# Designing a minibinder against human C11orf68

The target is the human UPF0696 protein C11orf68.

Target sequence: EDGFTAEHLAAEAMAADMDPWLVFDARTTPATELDAWLAKYPPSQVTRYGDPGSPNSEPVGWIAVYGQGYSPNSGDVQGLQAAWEALQTSGRPITPGTLRQLAITHHVLSGKWLMHLAPGFKLDHAWAGIARAVVEGQLQVAKVSPRAKEGGRQVICVYTDDFTDRLGVLEADSAIRAAGIKCLLTYKPDVYTYLGIYRANRWHLCPTLYESRFQLGGSARGSRVLDRANNVELT

Starting binder sequence: SETIEVTVTEETSPEEVAEEIVKALEEGAEKVRLTAYGREAIERALEAIIIVAKRLGYRFTITIEKEDGKTIYTISLEKE

Predicted starting complex, target first:
Amino acid sequence: EDGFTAEHLAAEAMAADMDPWLVFDARTTPATELDAWLAKYPPSQVTRYGDPGSPNSEPVGWIAVYGQGYSPNSGDVQGLQAAWEALQTSGRPITPGTLRQLAITHHVLSGKWLMHLAPGFKLDHAWAGIARAVVEGQLQVAKVSPRAKEGGRQVICVYTDDFTDRLGVLEADSAIRAAGIKCLLTYKPDVYTYLGIYRANRWHLCPTLYESRFQLGGSARGSRVLDRANNVELT
Amino acid sequence: SETIEVTVTEETSPEEVAEEIVKALEEGAEKVRLTAYGREAIERALEAIIIVAKRLGYRFTITIEKEDGKTIYTISLEKE
């Protein structure tokens, strides 16, 4: 992947953030309505731009479920970005610890577990399990991308509120596995997204903080989680 | 089979517990189980386990339970 590809992906991500979202908000909608909503808007059928025959007639940027405890708080993103620009010209080393400290200082602490699935039953089933876990309170917030015209994998993002809280991140992993998810999960702090730091970057930073792999046969409902920062397997 | 049980609190020194666990495993214990209540105690338990895992090359399993509205981690070390 080159810089042109990363810039293209960033532009599409911004457009999706600005288009309307399809949201199930547990703070204002009874849990008993979730199954009907999921049946109406399966992510493999909700199209990015409202194609004929899809359940949506307008563009959809994201499909999201908000839990009872959801409280939107992105932190001081503007201050974070300004400090990042100053740091780049300061001559100080840029390391994963640098990014962690910037995130703490500016209270940009959210992060997300990511999974990529092809459109179809497996995606829709995984999303339904995650959405139920959010409404039941095991997870806080999740979103899934709509179907693109070209096909290809869609992404489910399961958010946590503090990437520095290792236990909270592991709890979210466990809740995802309890929902029957067996695919590879990767965890990325939002600070990297807000600063435009992707896999190919000039500082050789790794935006993936944790990887989780389902572990069949060893422990019930367990997973193997690798802490990329300390190069330690947590499970 | 010998299992070493440790209860970890928010006042526990992860380094001291890790040294005790390493010694027990080197002396023949087959499994170590740490139980912690509350997020600060759980973080200390994880710190101890990471030290042990780095030193001995062990893998560990985390079992998560809810009891009276609290999340309880049980962390077990197992030889590969």

All structures here are predictions, and every change in binding is computed from them rather than measured.

1. R39H+Y73P leaves the modelled interaction as poor as that of the starting design. The binder trades an arginine in its second helix for histidine, and a tyrosine in its fourth strand for proline, which generally suits strands badly because it lacks a backbone NH. Neither design settles convincingly on the target, so there are no contacts to compare. The starting design remains the incumbent, the best so far and the base for the next variant.

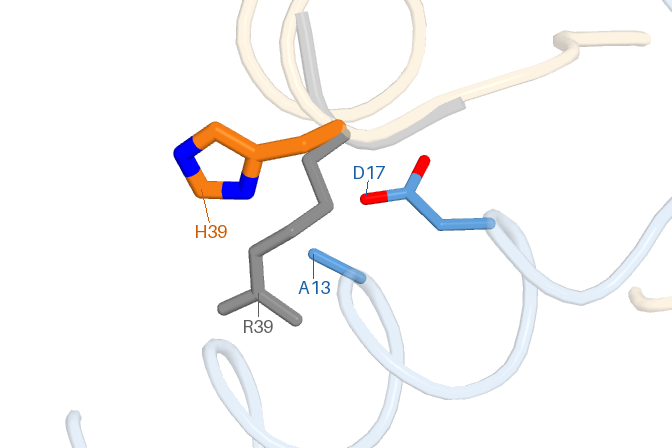
R39H near target Ala13 and Asp17, with the old binder laid onto the new pose, the old side chain gray, the new one orange and target residues blue. Dashes in these pictures mark polar contacts in a single prediction; the text follows the consensus of the predictions, so the two can differ.

2. With F60I+I62V+Y73I, the predicted interaction is again no stronger. Two hydrophobic side chains in the binder's third strand shrink, and position 73 loses its aromatic ring and hydroxyl. The binder still has no reliable placement, and the substitutions are dropped.

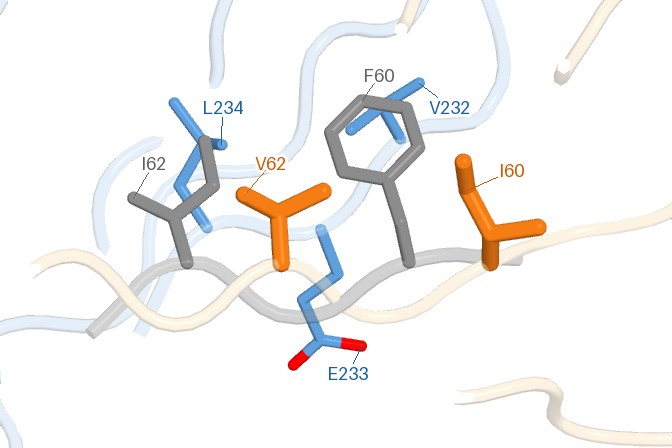
F60I+I62V beside target Val232, Glu233 and Leu234, with the old binder superimposed on the new pose.

3. F60I+I62V alone makes the modelled interaction stronger. The binder now has a defined position: Ile60 and Val62 both rest against target Val232, both form backbone hydrogen bonds with target Glu233, and Val62 adds one to target Thr235. This looks like strand pairing with the target's C-terminal end. The smaller side chains may let the backbones approach, though neither substitution is tested singly. Since variant 2 differs only by Y73I, tyrosine is evidently preferable to isoleucine at binder position 73. This variant becomes the incumbent.

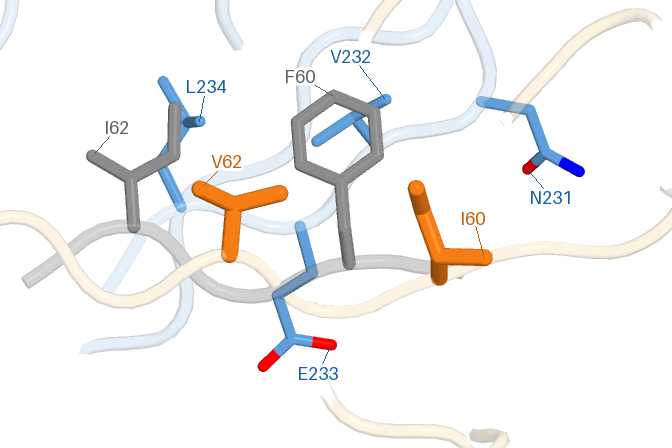
F60I+I62V with target Asn231 through Leu234, the old binder overlaid on the new pose.

4. K66L+E67R weakens the modelled interaction. In the incumbent's third strand, Lys66 lies against target Leu167, while Glu67 has no consistent partner. Leucine might seem a natural match for Leu167, yet the variant loses its defined placement altogether. Reversing the charge at position 67 could be unhelpful near an arginine-rich site, but the two effects cannot be separated. Neither substitution is kept.

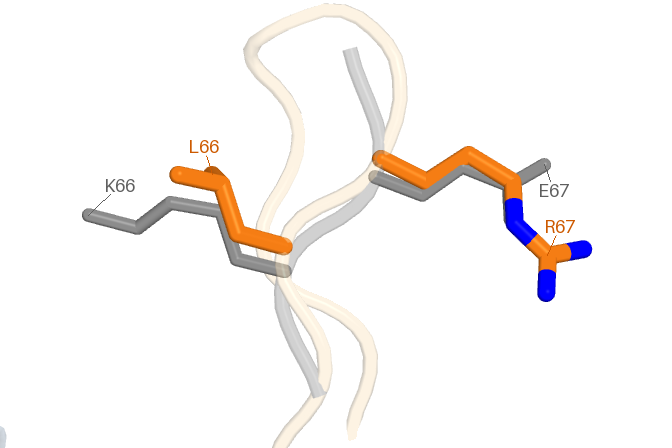
K66L+E67R, with the old binder laid onto the new pose and no target residue near enough to draw.

5. The predicted interaction also gets weaker with E47Y+R59T. Binder Glu47, in the second helix, has no steady contact at this stage. Arg59, in the loop before the third strand, lies against target Leu226 and Asn231 and hydrogen bonds to the latter. After the substitutions, the binder's position becomes uncertain. Threonine is plausibly too short to do the arginine's job, although the new tyrosine may share the blame. The incumbent stays.

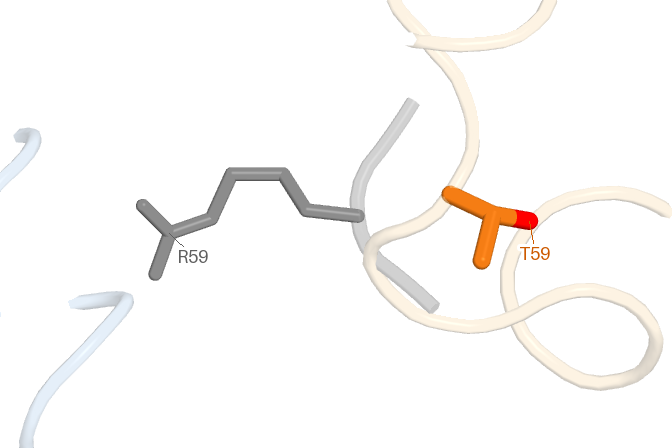
R59T, with the old binder superimposed on the new pose and no target residue within drawing distance.

6. T71V gives a weaker modelled interaction and is discarded. Swapping a hydroxyl for a methyl group in the binder's fourth strand is a small change, and Thr71 has no regular contact with the target. Even so, the variant no longer docks reliably, a result the contacts do not explain.

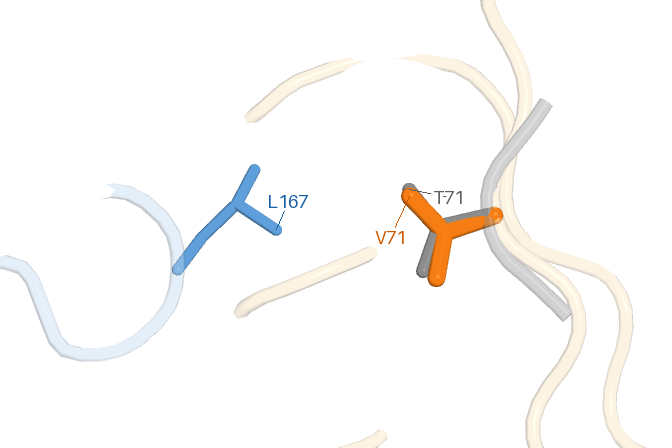
T71V and target Leu167, with the old binder overlaid on the new pose.

7. L46W+V52A+T71I makes the modelled interaction far stronger. In the binder's second helix, Leu46 touched only target Arg166, whereas Trp46 reaches both Arg166 and Leu234. A broad indole ring is well suited to lying along an arginine while covering a neighboring leucine. Elsewhere on that helix, Glu43 gains contacts with target Ile104 and Thr164, and Glu47 forms a salt bridge with target Arg100. Positions 52 and 71 make no steady target contact before or after, so tryptophan is the likeliest contributor, though it is not tested alone. All three substitutions pass into the new incumbent.

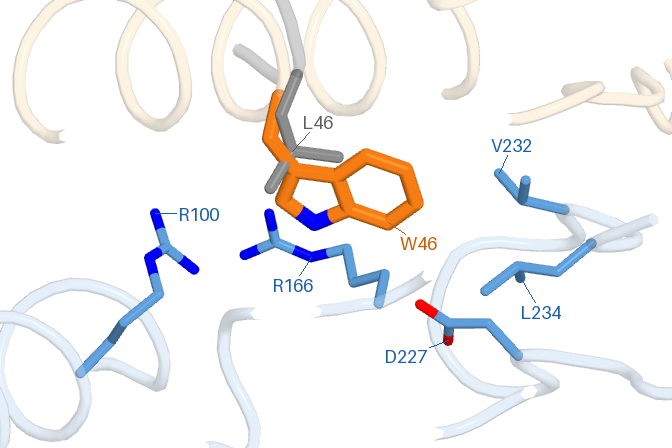
L46W among target Arg100, Arg166, Asp227, Val232 and Leu234.

8. K54H+Y58H leaves the predicted strength about where it was. Near the end of the binder's second helix, His54 makes a hydrogen bond to target Asn230 that lysine did not. In the following loop, His58 grazes target Asn231 just as tyrosine did. Binder Ile64 picks up target Leu170, but the salt bridge from Glu47 to target Arg100 disappears. The gains and loss may cancel, and the incumbent is unchanged.

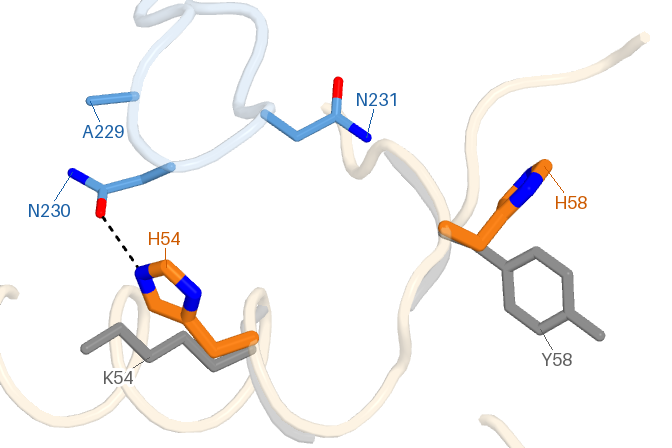
K54H+Y58H next to target Ala229, Asn230 and Asn231.

9. K66R+I71T likewise makes little difference to the modelled interaction. Binder Lys66 now only brushes target Leu167, while arginine sits against it and forms a salt bridge with target Asp165. Binder Arg39 also gains contact with target Ile104, and position 71 stays off the interface. The added contacts bring no net benefit, perhaps because an exposed salt bridge is worth little or because losing Ile71 offsets it. The variant is set aside.

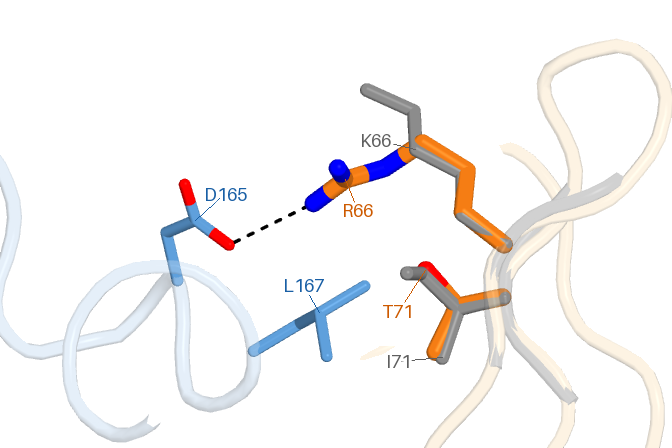
K66R+I71T with target Asp165 and Leu167.

10. With T61V+T63V, the modelled interaction holds roughly steady. In the binder's third strand, Thr61 lightly touched target Glu233 and Thr235, and Thr63 hydrogen bonded to Thr235. The valines keep the branched shape that strands favor, with Val61 packing against Glu233 and Val63 against Thr235. Binder Arg39 gains contact with target Ile104 as Glu43 loses it, and binder Ile64 loses target Arg166. This appears to be an even trade, and the incumbent stands.

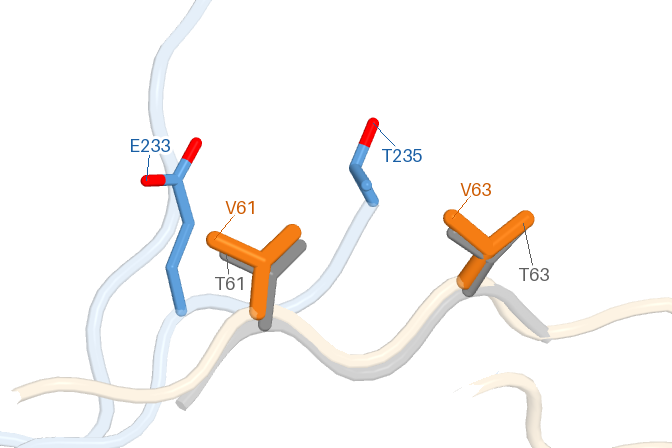
T61V+T63V opposite target Glu233 and Thr235.

11. I71L makes the predicted interaction slightly weaker. Neither isomer consistently touches the target, but binder Ile64 loses its contact with target Leu234. Moving the side chain's branch point may subtly alter how the fourth strand supports the third, an indirect effect at most. Ile71 is retained.

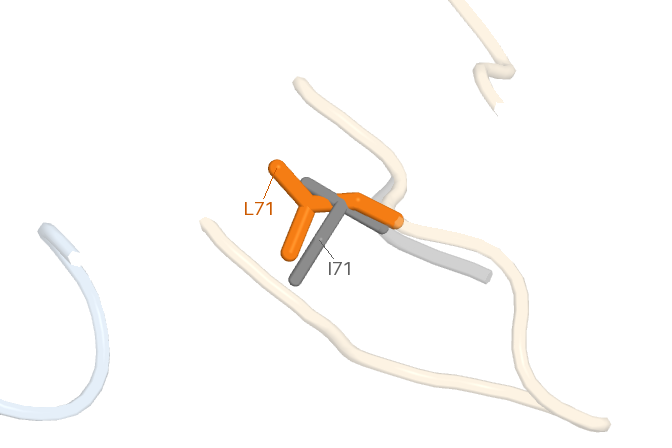
I71L, with no target residue close enough to show.

12. Y58H+T61V+T63V yields a slightly stronger modelled interaction. Binder His58 still just grazes target Asn231. As in variant 10, Val61 packs against target Glu233, and Val63 replaces a hydrogen bond to target Thr235 with packing. This time, binder Glu43 keeps its contact with target Ile104, and Ile64 keeps target Arg166. Y58H is the only difference from variant 10, so it seems to tip the balance in this setting, although its own contact does not show why and it brought no gain alongside K54H. This variant becomes the incumbent.

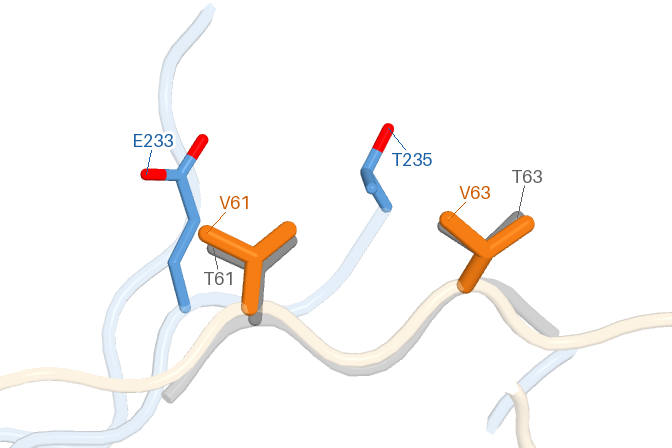
The T61V+T63V substitutions alongside target Glu233 and Thr235.

13. H58Y+V63T+I71T, which restores three starting residues, weakens the modelled interaction. The clearest change is at binder position 63, where valine's packing against target Thr235 gives way to a glancing contact, without the hydrogen bond threonine made earlier. Position 58 still brushes target Asn231, and position 71 has no steady partner. Looser packing at 63 is a plausible cause, but any of the three could contribute. The incumbent is kept.

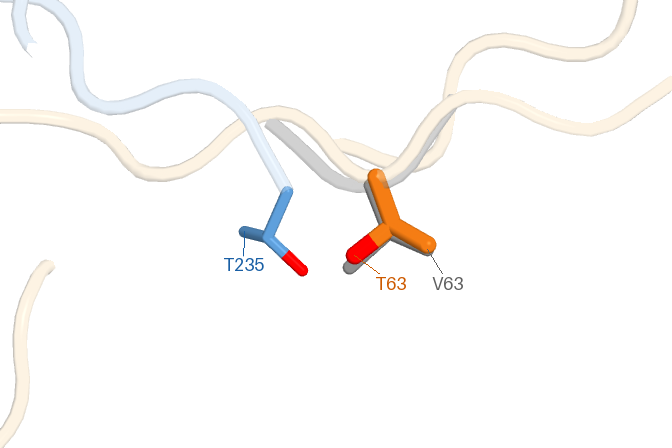
V63T beside target Thr235.

14. Under I64T, the predicted interaction gets weaker. Ile64, in the binder's third strand, nestles against target Arg166, Leu167 and Leu234. Threonine preserves the backbone hydrogen bond to target Thr235 but, of those packing partners, keeps only Leu167. Its smaller, more polar side chain probably covers this largely nonpolar patch less well, and the substitution is rejected.

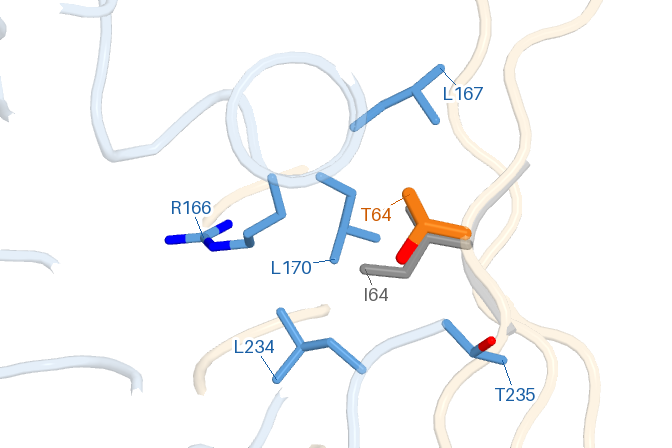
I64T with target Arg166, Leu167, Leu170, Leu234 and Thr235.

The best design overall is variant 12, which carries L46W+V52A+Y58H+F60I+T61V+I62V+T63V+T71I. Its modelled interaction is far stronger than the starting design's, and its interface is predicted with confidence.

Final binder sequence: SETIEVTVTEETSPEEVAEEIVKALEEGAEKVRLTAYGREAIERAWEAIIIAAKRLGHRIVVVIEKEDGKIIYTISLEKE

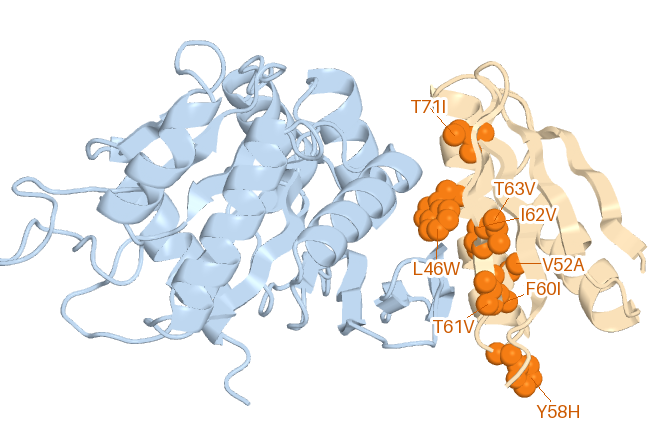
The whole final complex, with the target pale blue, the binder pale orange and side chains that differ from the start as orange spheres.

The predictions favor a binder that pairs a strand with the target's C-terminal strand. Binder positions 60, 62 and 64 supply the backbone hydrogen bonds to target Asn231, Glu233 and Thr235. Branched hydrophobic side chains suit this stretch: Ile60 and Val62 over target Val232, and Ile64 against target Arg166, Leu167 and Leu234. Valines at 61 and 63 are a small refinement, with a benefit seen only alongside His58.

Next to that strand, the favored design places a large aromatic residue, Trp46, against target Arg166 and Leu234, with Ile50 on target Asn230. Polar groups surround this core. Binder Glu43 forms salt bridges with target Arg100 and Arg166, binder Arg39 with target Asp162, and binder Glu78 with target Arg224. The long binder Arg59 reaches target Leu226 and Asn231. Binder Tyr73 hydrogen bonds to target Arg166, which may be why isoleucine serves poorly there.

The predictions argue against a small polar residue at binder position 64, isoleucine at 73, and valine or, more mildly, leucine at 71, even though that position lies off the interface. K66L+E67R and E47Y+R59T are disfavored as pairs. Variants that add a peripheral hydrogen bond or salt bridge at 54 or 66 show no net predicted gain, so the paired strand and the hydrophobic packing beside it deserve priority.